Nanobody Variants Against a Cupin Barrel Protein

Our target is the Cupin 2 barrel domain-containing protein from Fimbriimonas ginsengisoli.

Target sequence: MTLLVWRPSEGIAEHVNEEMDVLVVGFAGEGLISIDDENHSVNAGQAILIPKGSKRSILALDGGFSHLNVHQRRKRLMPGLGTDSWKNRVLP

Starting nanobody, numbered sequentially along the chain: QVQLQESGGGLVQPGGSLRLSCAASGDFFRMLTSGWYRQAPGHQRELVAVKLSESNSYYTESVKGRFTISRDNARKMVYLQMNSLKPEDTAVYYCNALVQLDPDDPDDNAYYWGQGTQVTVSS

Backbone model:
Amino acid sequence: MTLLVWRPSEGIAEHVNEEMDVLVVGFAGEGLISIDDENHSVNAGQAILIPKGSKRSILALDGGFSHLNVHQRRKRLMPGLGTDSWKNRVLP
Amino acid sequence: QVQLQESGGGLVQPGGSLRLSCAASGDFFRMLTSGWYRQAPGHQRELVAVKLSESNSYYTESVKGRFTISRDNARKMVYLQMNSLKPEDTAVYYCNALVQLDPDDPDDNAYYWGQGTQVTVSS
């Protein structure tokens, strides 16, 4: 697990992680998380799964953004359910 | 050293248009994330628009459909086309960019800000 704290306008430029899925859990502020050109807002208490192989970026919005990254090297949790059913979902 | 310089601000009537330009100069490989922020008197600086990638842009809700961000990587320029301007858009507009300095090191990044350009929307 990795803890990240961003000031407003800071973050991680677009890149690809071919090896690991990443669960991003917000605990303060608001982050803009882009996954394959789809933009998602993640607030404190919300989470989003970023599948391996996706293009992703993180941008802290005007209040900054603090989040936890949980990494996992595995097959998708539910193969055969249209492999993207939990992809790009903000979780409460 | 990398520098960002905004231009194109000015006084315009409600409903008018302006195009802001941001020129990046100095020794760097490329721009990564780039965008426009604004600050009105008595307010915190806020995001207006950001180019997250060549195919992906994000806009704050109050400007969607009216403003368009674009980038010309060859000329090292970032633009903000502002249409249907409202008095609420009055602010100093700042260009911002995350810049990759070294082509061989994708983690060698730095943030830069311009000095700002005043946009005033008034009848």

Every structure here, and every gain, loss or lack of change in binding, is a computed estimate rather than a measurement.

1. We begin with M31I and T33Q in the nanobody's CDR1 and L98H in CDR3, which together are predicted to boost binding. Position 31 makes no lasting contact either way. T33 and L98 only brush the target's A13, while Q33 brushes its S9 and L59, and H98 its G11 and A13. Such faint contacts do not explain the gain or single out a change. All three carry forward into our best design so far, the incumbent.

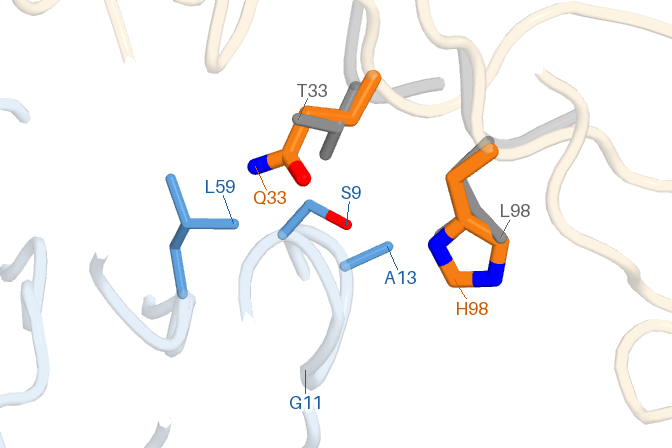
L98H and T33Q near target S9, G11, A13 and L59, with old side chains gray, new ones orange and target residues blue. Dashes in these pictures mark polar contacts in a single prediction; the text goes by what most predictions agree on, which may be fewer bonds.

2. Next come S53Y and Y58W in CDR2, with H98I in CDR3. This variant is predicted to diminish binding sharply. In the incumbent, S53 hydrogen-bonds to target E14, Y58 rests against target L32, and H98 is at the fringe of the contact. The variant has no reliable docked structure. The larger CDR2 rings may crowd the interface, but we cannot separate the three effects.

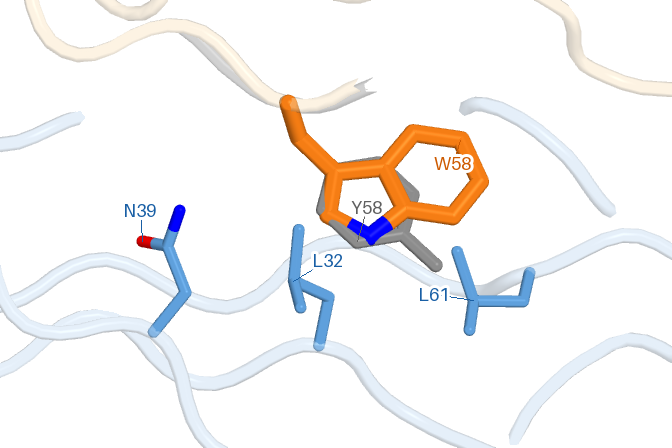
Y58W, laid onto the earlier design's pose, with target L32, N39 and L61.

3. Combining L32E in CDR1 with S53H and N56R in CDR2 is predicted to diminish binding greatly. The nanobody's L32 lies against target A13, S53 bonds to target E14, and N56 hydrogen-bonds to target S34 and N39 while leaning on D37. The variant cannot be placed with confidence. A long arginine may be unable to reproduce the asparagine's short-range bonds, though either other change could be responsible.

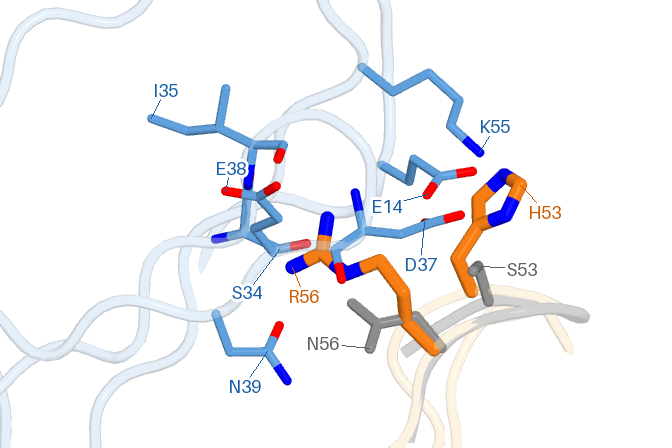
N56R and S53H, laid onto the earlier design's pose, with target E14, S34, D37 and N39.

4. L32K, alone in CDR1, is predicted to boost binding. The lysine's hydrocarbon stem lies against target A13, as the leucine did. Elsewhere, the nanobody's S53 switches its hydrogen bond from target E14 to D37, and its P106 settles against target H15. A positive charge may suit the neighborhood of the acidic E14, although no salt bridge appears. This becomes the incumbent.

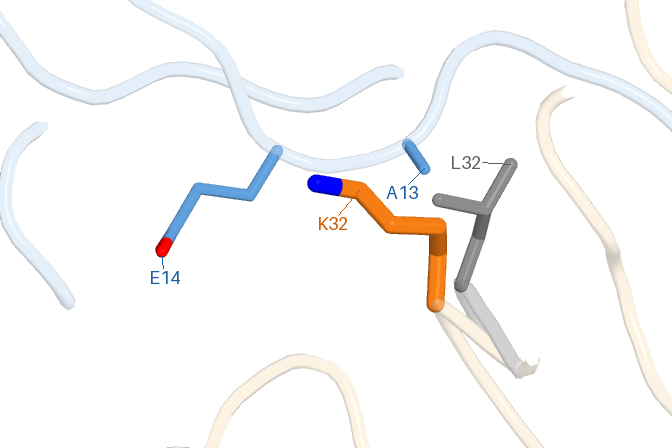
L32K beside target A13 and E14.

5. With D108A in CDR3, predicted binding stays about level. Neither aspartate nor alanine makes a lasting target contact, so this charge seems to matter little. The nanobody's P106 loses its contact with target H15 at no evident cost. We keep the incumbent.

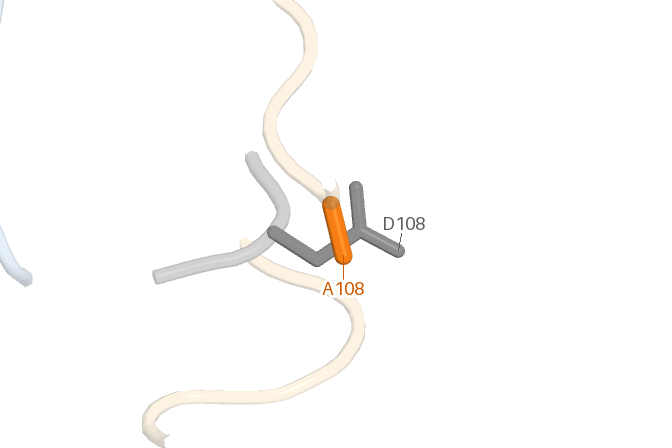
D108A, with no target residue close enough to be drawn.

6. Now take S53R in CDR2, which is predicted to diminish binding severely. The serine hydrogen-bonds to target D37, and arginine might seem a natural partner for that acid, yet no credible bound arrangement emerges. We can infer that this site needs a small side chain, which also fits the earlier variants carrying tyrosine and histidine here.

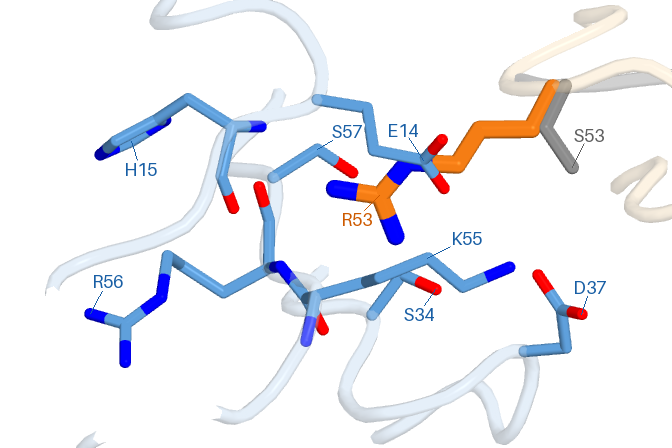
S53R, laid onto the earlier design's pose, with target E14, D37, K55 and R56.

7. N109H in CDR3 leaves predicted binding essentially unchanged. Like asparagine, histidine hydrogen-bonds to the backbone of target G11, and it also rests on target I12. The nanobody's Q100 gains contact with that I12 and a bond to the target's A13 backbone, while P103 replaces P106 against target H15. These added contacts bring no net benefit, so N109 stays.

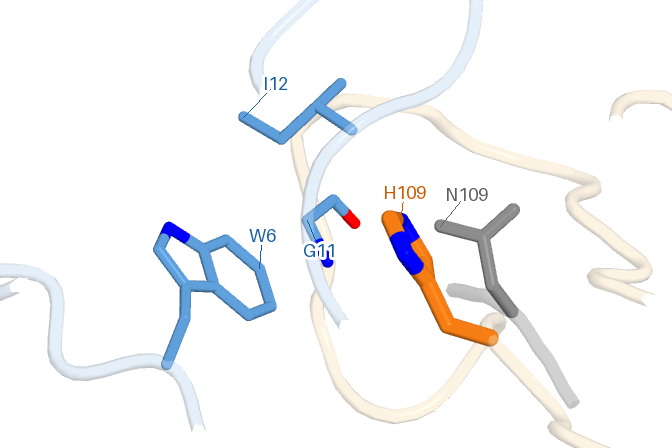
N109H with target W6, G11 and I12.

8. At the same position, N109D is predicted to diminish binding. The bond to the target's G11 backbone disappears, and aspartate finds no lasting substitute. The nanobody's S53 also lets go of target D37, and its P106 of target H15. Asparagine and histidine can donate a side-chain hydrogen bond and charged aspartate cannot, so this position probably needs a donor. We set the variant aside.

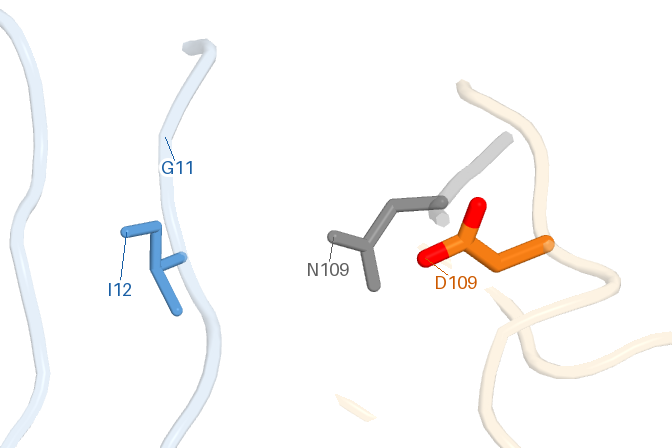
N109D with target G11 and I12.

9. Here we have L52D and Y58F in CDR2, plus Y111S in CDR3, and they are predicted to diminish binding drastically. In the incumbent, L52 and Y58 both cover target L32, while Y111 lies on target E10 and bonds to the G11 backbone. The variant's placement is unreliable. A charge beside a leucine and the loss of the ring at 111 are both plausible costs, but neither is isolated.

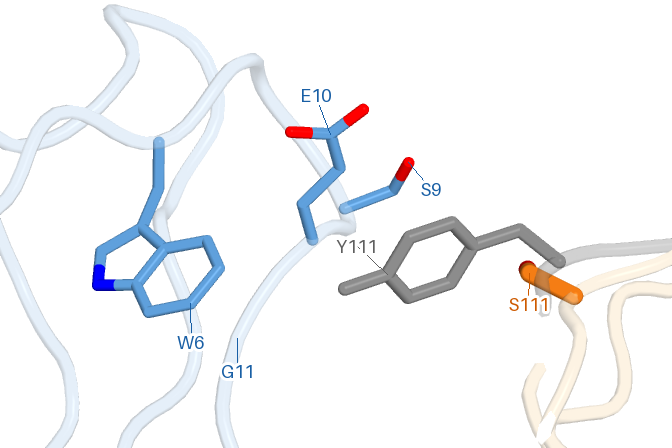
Y111S, laid onto the earlier design's pose, with target W6, S9, E10 and G11.

10. K32H in CDR1 arrives with S55R and N56V in CDR2. The set is predicted to diminish binding by a wide margin. Beforehand, K32 touches target A13, S55 bonds to target D37, and N56 bonds to target S34 and N39. Afterward, there is no trustworthy complex to inspect. Valine cannot make those side-chain bonds and arginine is far longer than serine, so a disrupted polar network is one reasonable explanation.

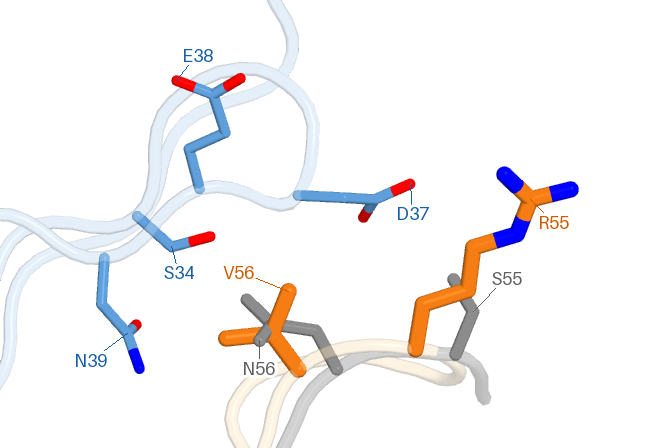
N56V and S55R with target S34, D37, E38 and N39.

11. On its own, Y111R in CDR3 is predicted to diminish binding. Tyrosine lies along target E10 and hydrogen-bonds to the G11 backbone. Arginine gives up both and rests on target S9, without pairing with the glutamate. The tyrosine's shape and backbone bond appear to matter more than an opposite charge, and we retain it.

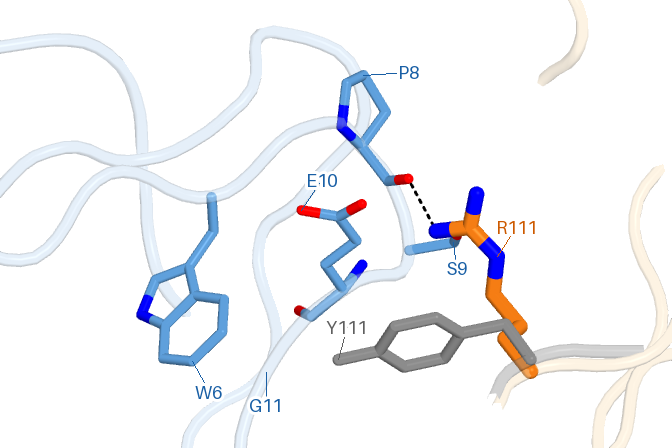
Y111R with target S9, E10 and G11.

12. K32L and Q33R in CDR1, together with H98L in CDR3, are predicted to diminish binding. Position 32 still touches target A13. Where Q33 only grazes the target, R33 bonds to its I12 and I58 backbones and rests on L59. But H98, which in this incumbent bonds to the target's S9 backbone and lies on E10, becomes a leucine against A13, and P106 leaves target H15. Undoing the helpful L32K and losing the histidine's bond may outweigh anything arginine adds.

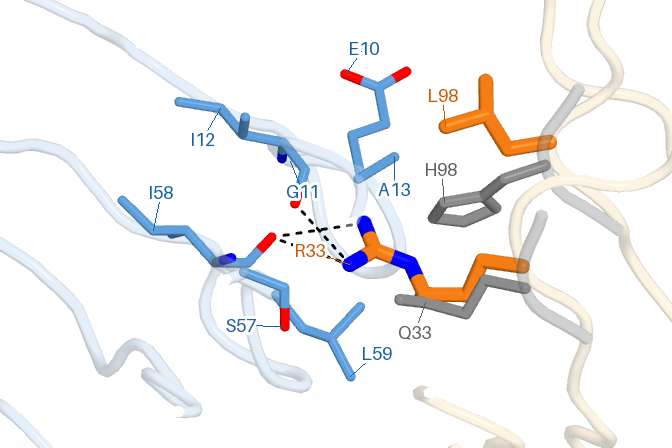
Q33R and H98L with target E10, I12, A13, I58 and L59.

13. We turn to V50F in CDR2, with D107F and N109Q in CDR3, a combination predicted to boost binding. F50 rests on target L59, as valine did. D107 only skims target L4 and I12, whereas F107 packs against both, a sensible match of nonpolar surfaces. Q109 preserves the bond to the target's G11 backbone and adds contact with A13. The nanobody's Q33 also gains a hydrogen bond to target S57. The variant becomes the incumbent, with the gain belonging to the set.

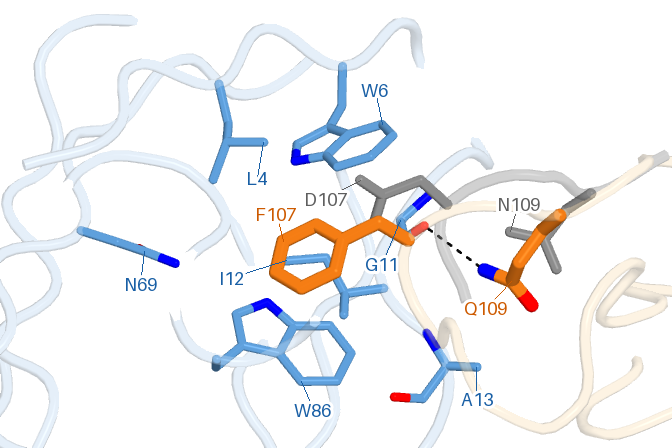
D107F and N109Q with target L4, G11, I12 and A13.

14. Q33Y, S53R and P106Y, one change in each CDR, are predicted to diminish binding steeply. In the incumbent, Q33 bonds to target S57 and S53 to target D37. P106 nestles against target I12, A13 and H15, with a backbone-to-backbone bond to A13. No dependable complex emerges for the variant. Since S53R alone already has this effect, we learn little about either tyrosine.

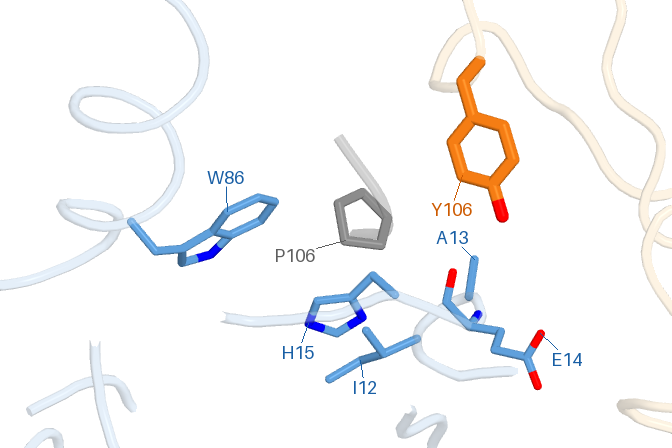
P106Y, laid onto the earlier design's pose, with target I12, A13 and H15.

15. F50V restores the original CDR2 residue and makes no appreciable difference to predicted binding. Either side chain rests on target L59. The nanobody's K32 regains contact with target A13, while its Q33, L52 and Q100 release target S57, L32 and A13, respectively. This suggests that the gain in variant 13 comes mainly from one or both CDR3 changes. The incumbent keeps F50.

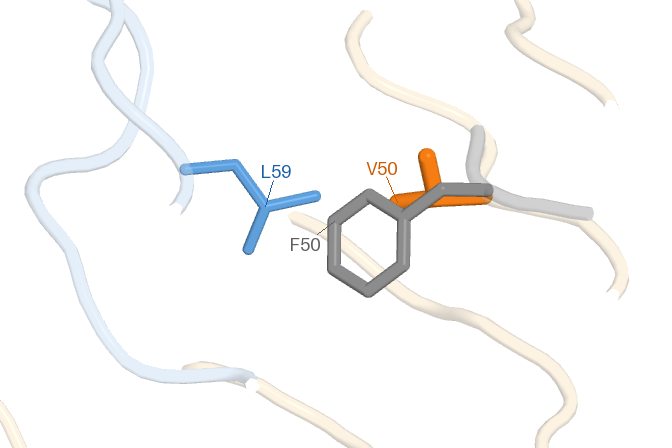
F50V against target L59.

16. S53K in CDR2 is predicted to diminish binding dramatically. Replacing the serine that bonds to target D37 again leaves the nanobody without a convincing placement. Lysine behaves like arginine, reinforcing the inference that a nearby acid cannot compensate for too long a side chain.

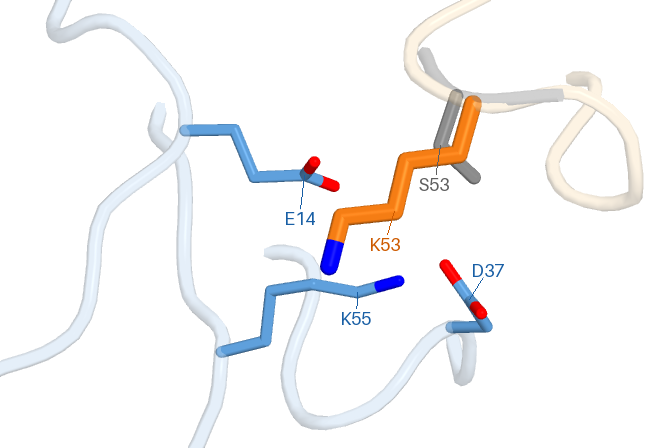
S53K, laid onto the earlier design's pose, with target E14, D37 and K55.

17. Consider K32L in CDR1, S57T in CDR2 and H98R in CDR3, which together are predicted to diminish binding heavily. K32 has no lasting contact in this incumbent, the nanobody's S57 just grazes target N39, and H98 bonds to the target's S9 backbone. The variant's bound position is uncertain. Because earlier designs dock with leucine at 32, suspicion falls more on the other changes, particularly arginine displacing the histidine's bond, but that remains a guess.

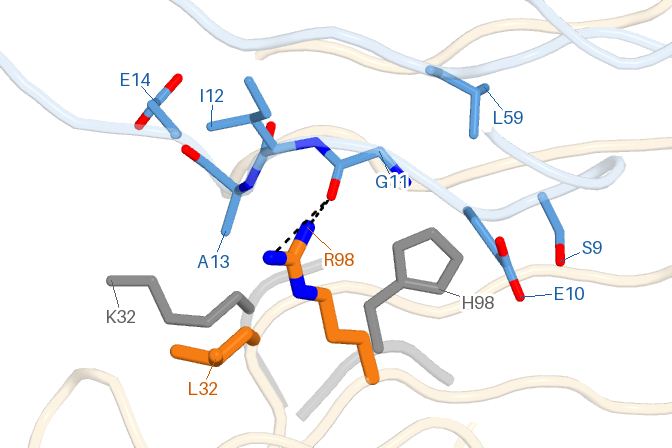
H98R and K32L with target S9, E10, A13 and E14.

18. Y58L in CDR2, with D102V and Q109V in CDR3, is predicted to diminish binding. L58 still lies on target L32, the nanobody's L52 gains contact with target L59, and position 102 has no lasting contact either way. The clearest loss is at 109, where valine only brushes target G11 and A13 and the bond to the G11 backbone is gone. That fits the need for a donor, although the other changes may contribute. The incumbent stands.

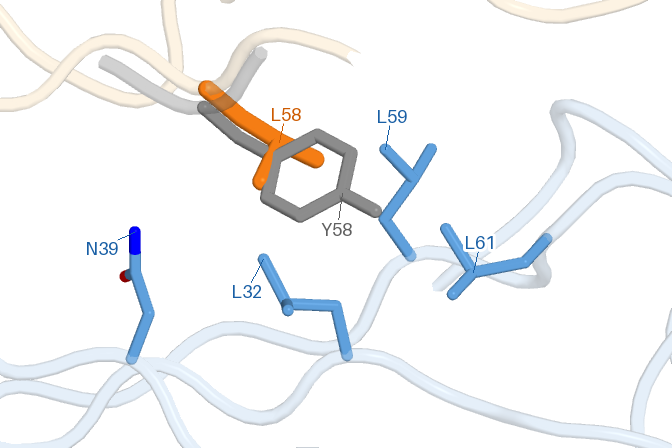
Y58L with target L32, N39, L59 and L61.

The best design overall is therefore variant 13, which carries M31I, L32K, T33Q, V50F, L98H, D107F and N109Q. Relative to the start, these changes are predicted to boost binding greatly, and the interface is modelled with confidence.

Final nanobody: QVQLQESGGGLVQPGGSLRLSCAASGDFFRIKQSGWYRQAPGHQRELVAFKLSESNSYYTESVKGRFTISRDNARKMVYLQMNSLKPEDTAVYYCNAHVQLDPDDPFDQAYYWGQGTQVTVSS

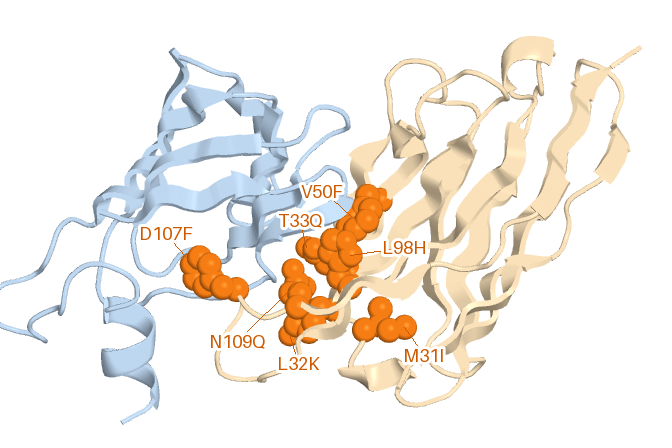
The final complex, with the target pale blue, the nanobody pale orange and side chains that differ from the start as orange spheres.

So what does this target want? Along its stretch from S9 to A13, the predictions favor a CDR3 that hydrogen-bonds to the backbone. That means a donor at nanobody position 109, whether asparagine, histidine or glutamine, and tyrosine at 111. H98 and P106 also bond to this backbone, and F107 covers the target's L4 and I12, though none of these three is changed in isolation.

At the target's S34, D37 and N39, the predictions favor short polar CDR2 side chains: above all S53, with S55 and N56 supported less directly. Target L32 is covered by the nanobody's L52 and Y58, and target L59 accepts either valine or phenylalanine at 50. In CDR1, lysine is preferred to leucine at 32, and Q33 reaches target S57. The framework contributes Y37 and W113 against target S9, and Q44 and L47 bonding to target D62, all untested.

The predictions argue against bulk at nanobody position 53, losing the donor at 109, and swapping Y111 for arginine. An acid on the target is not reason enough to add a long positive side chain. Here, the computed results favor side chains that fit the available space and preserve the existing hydrogen bonds.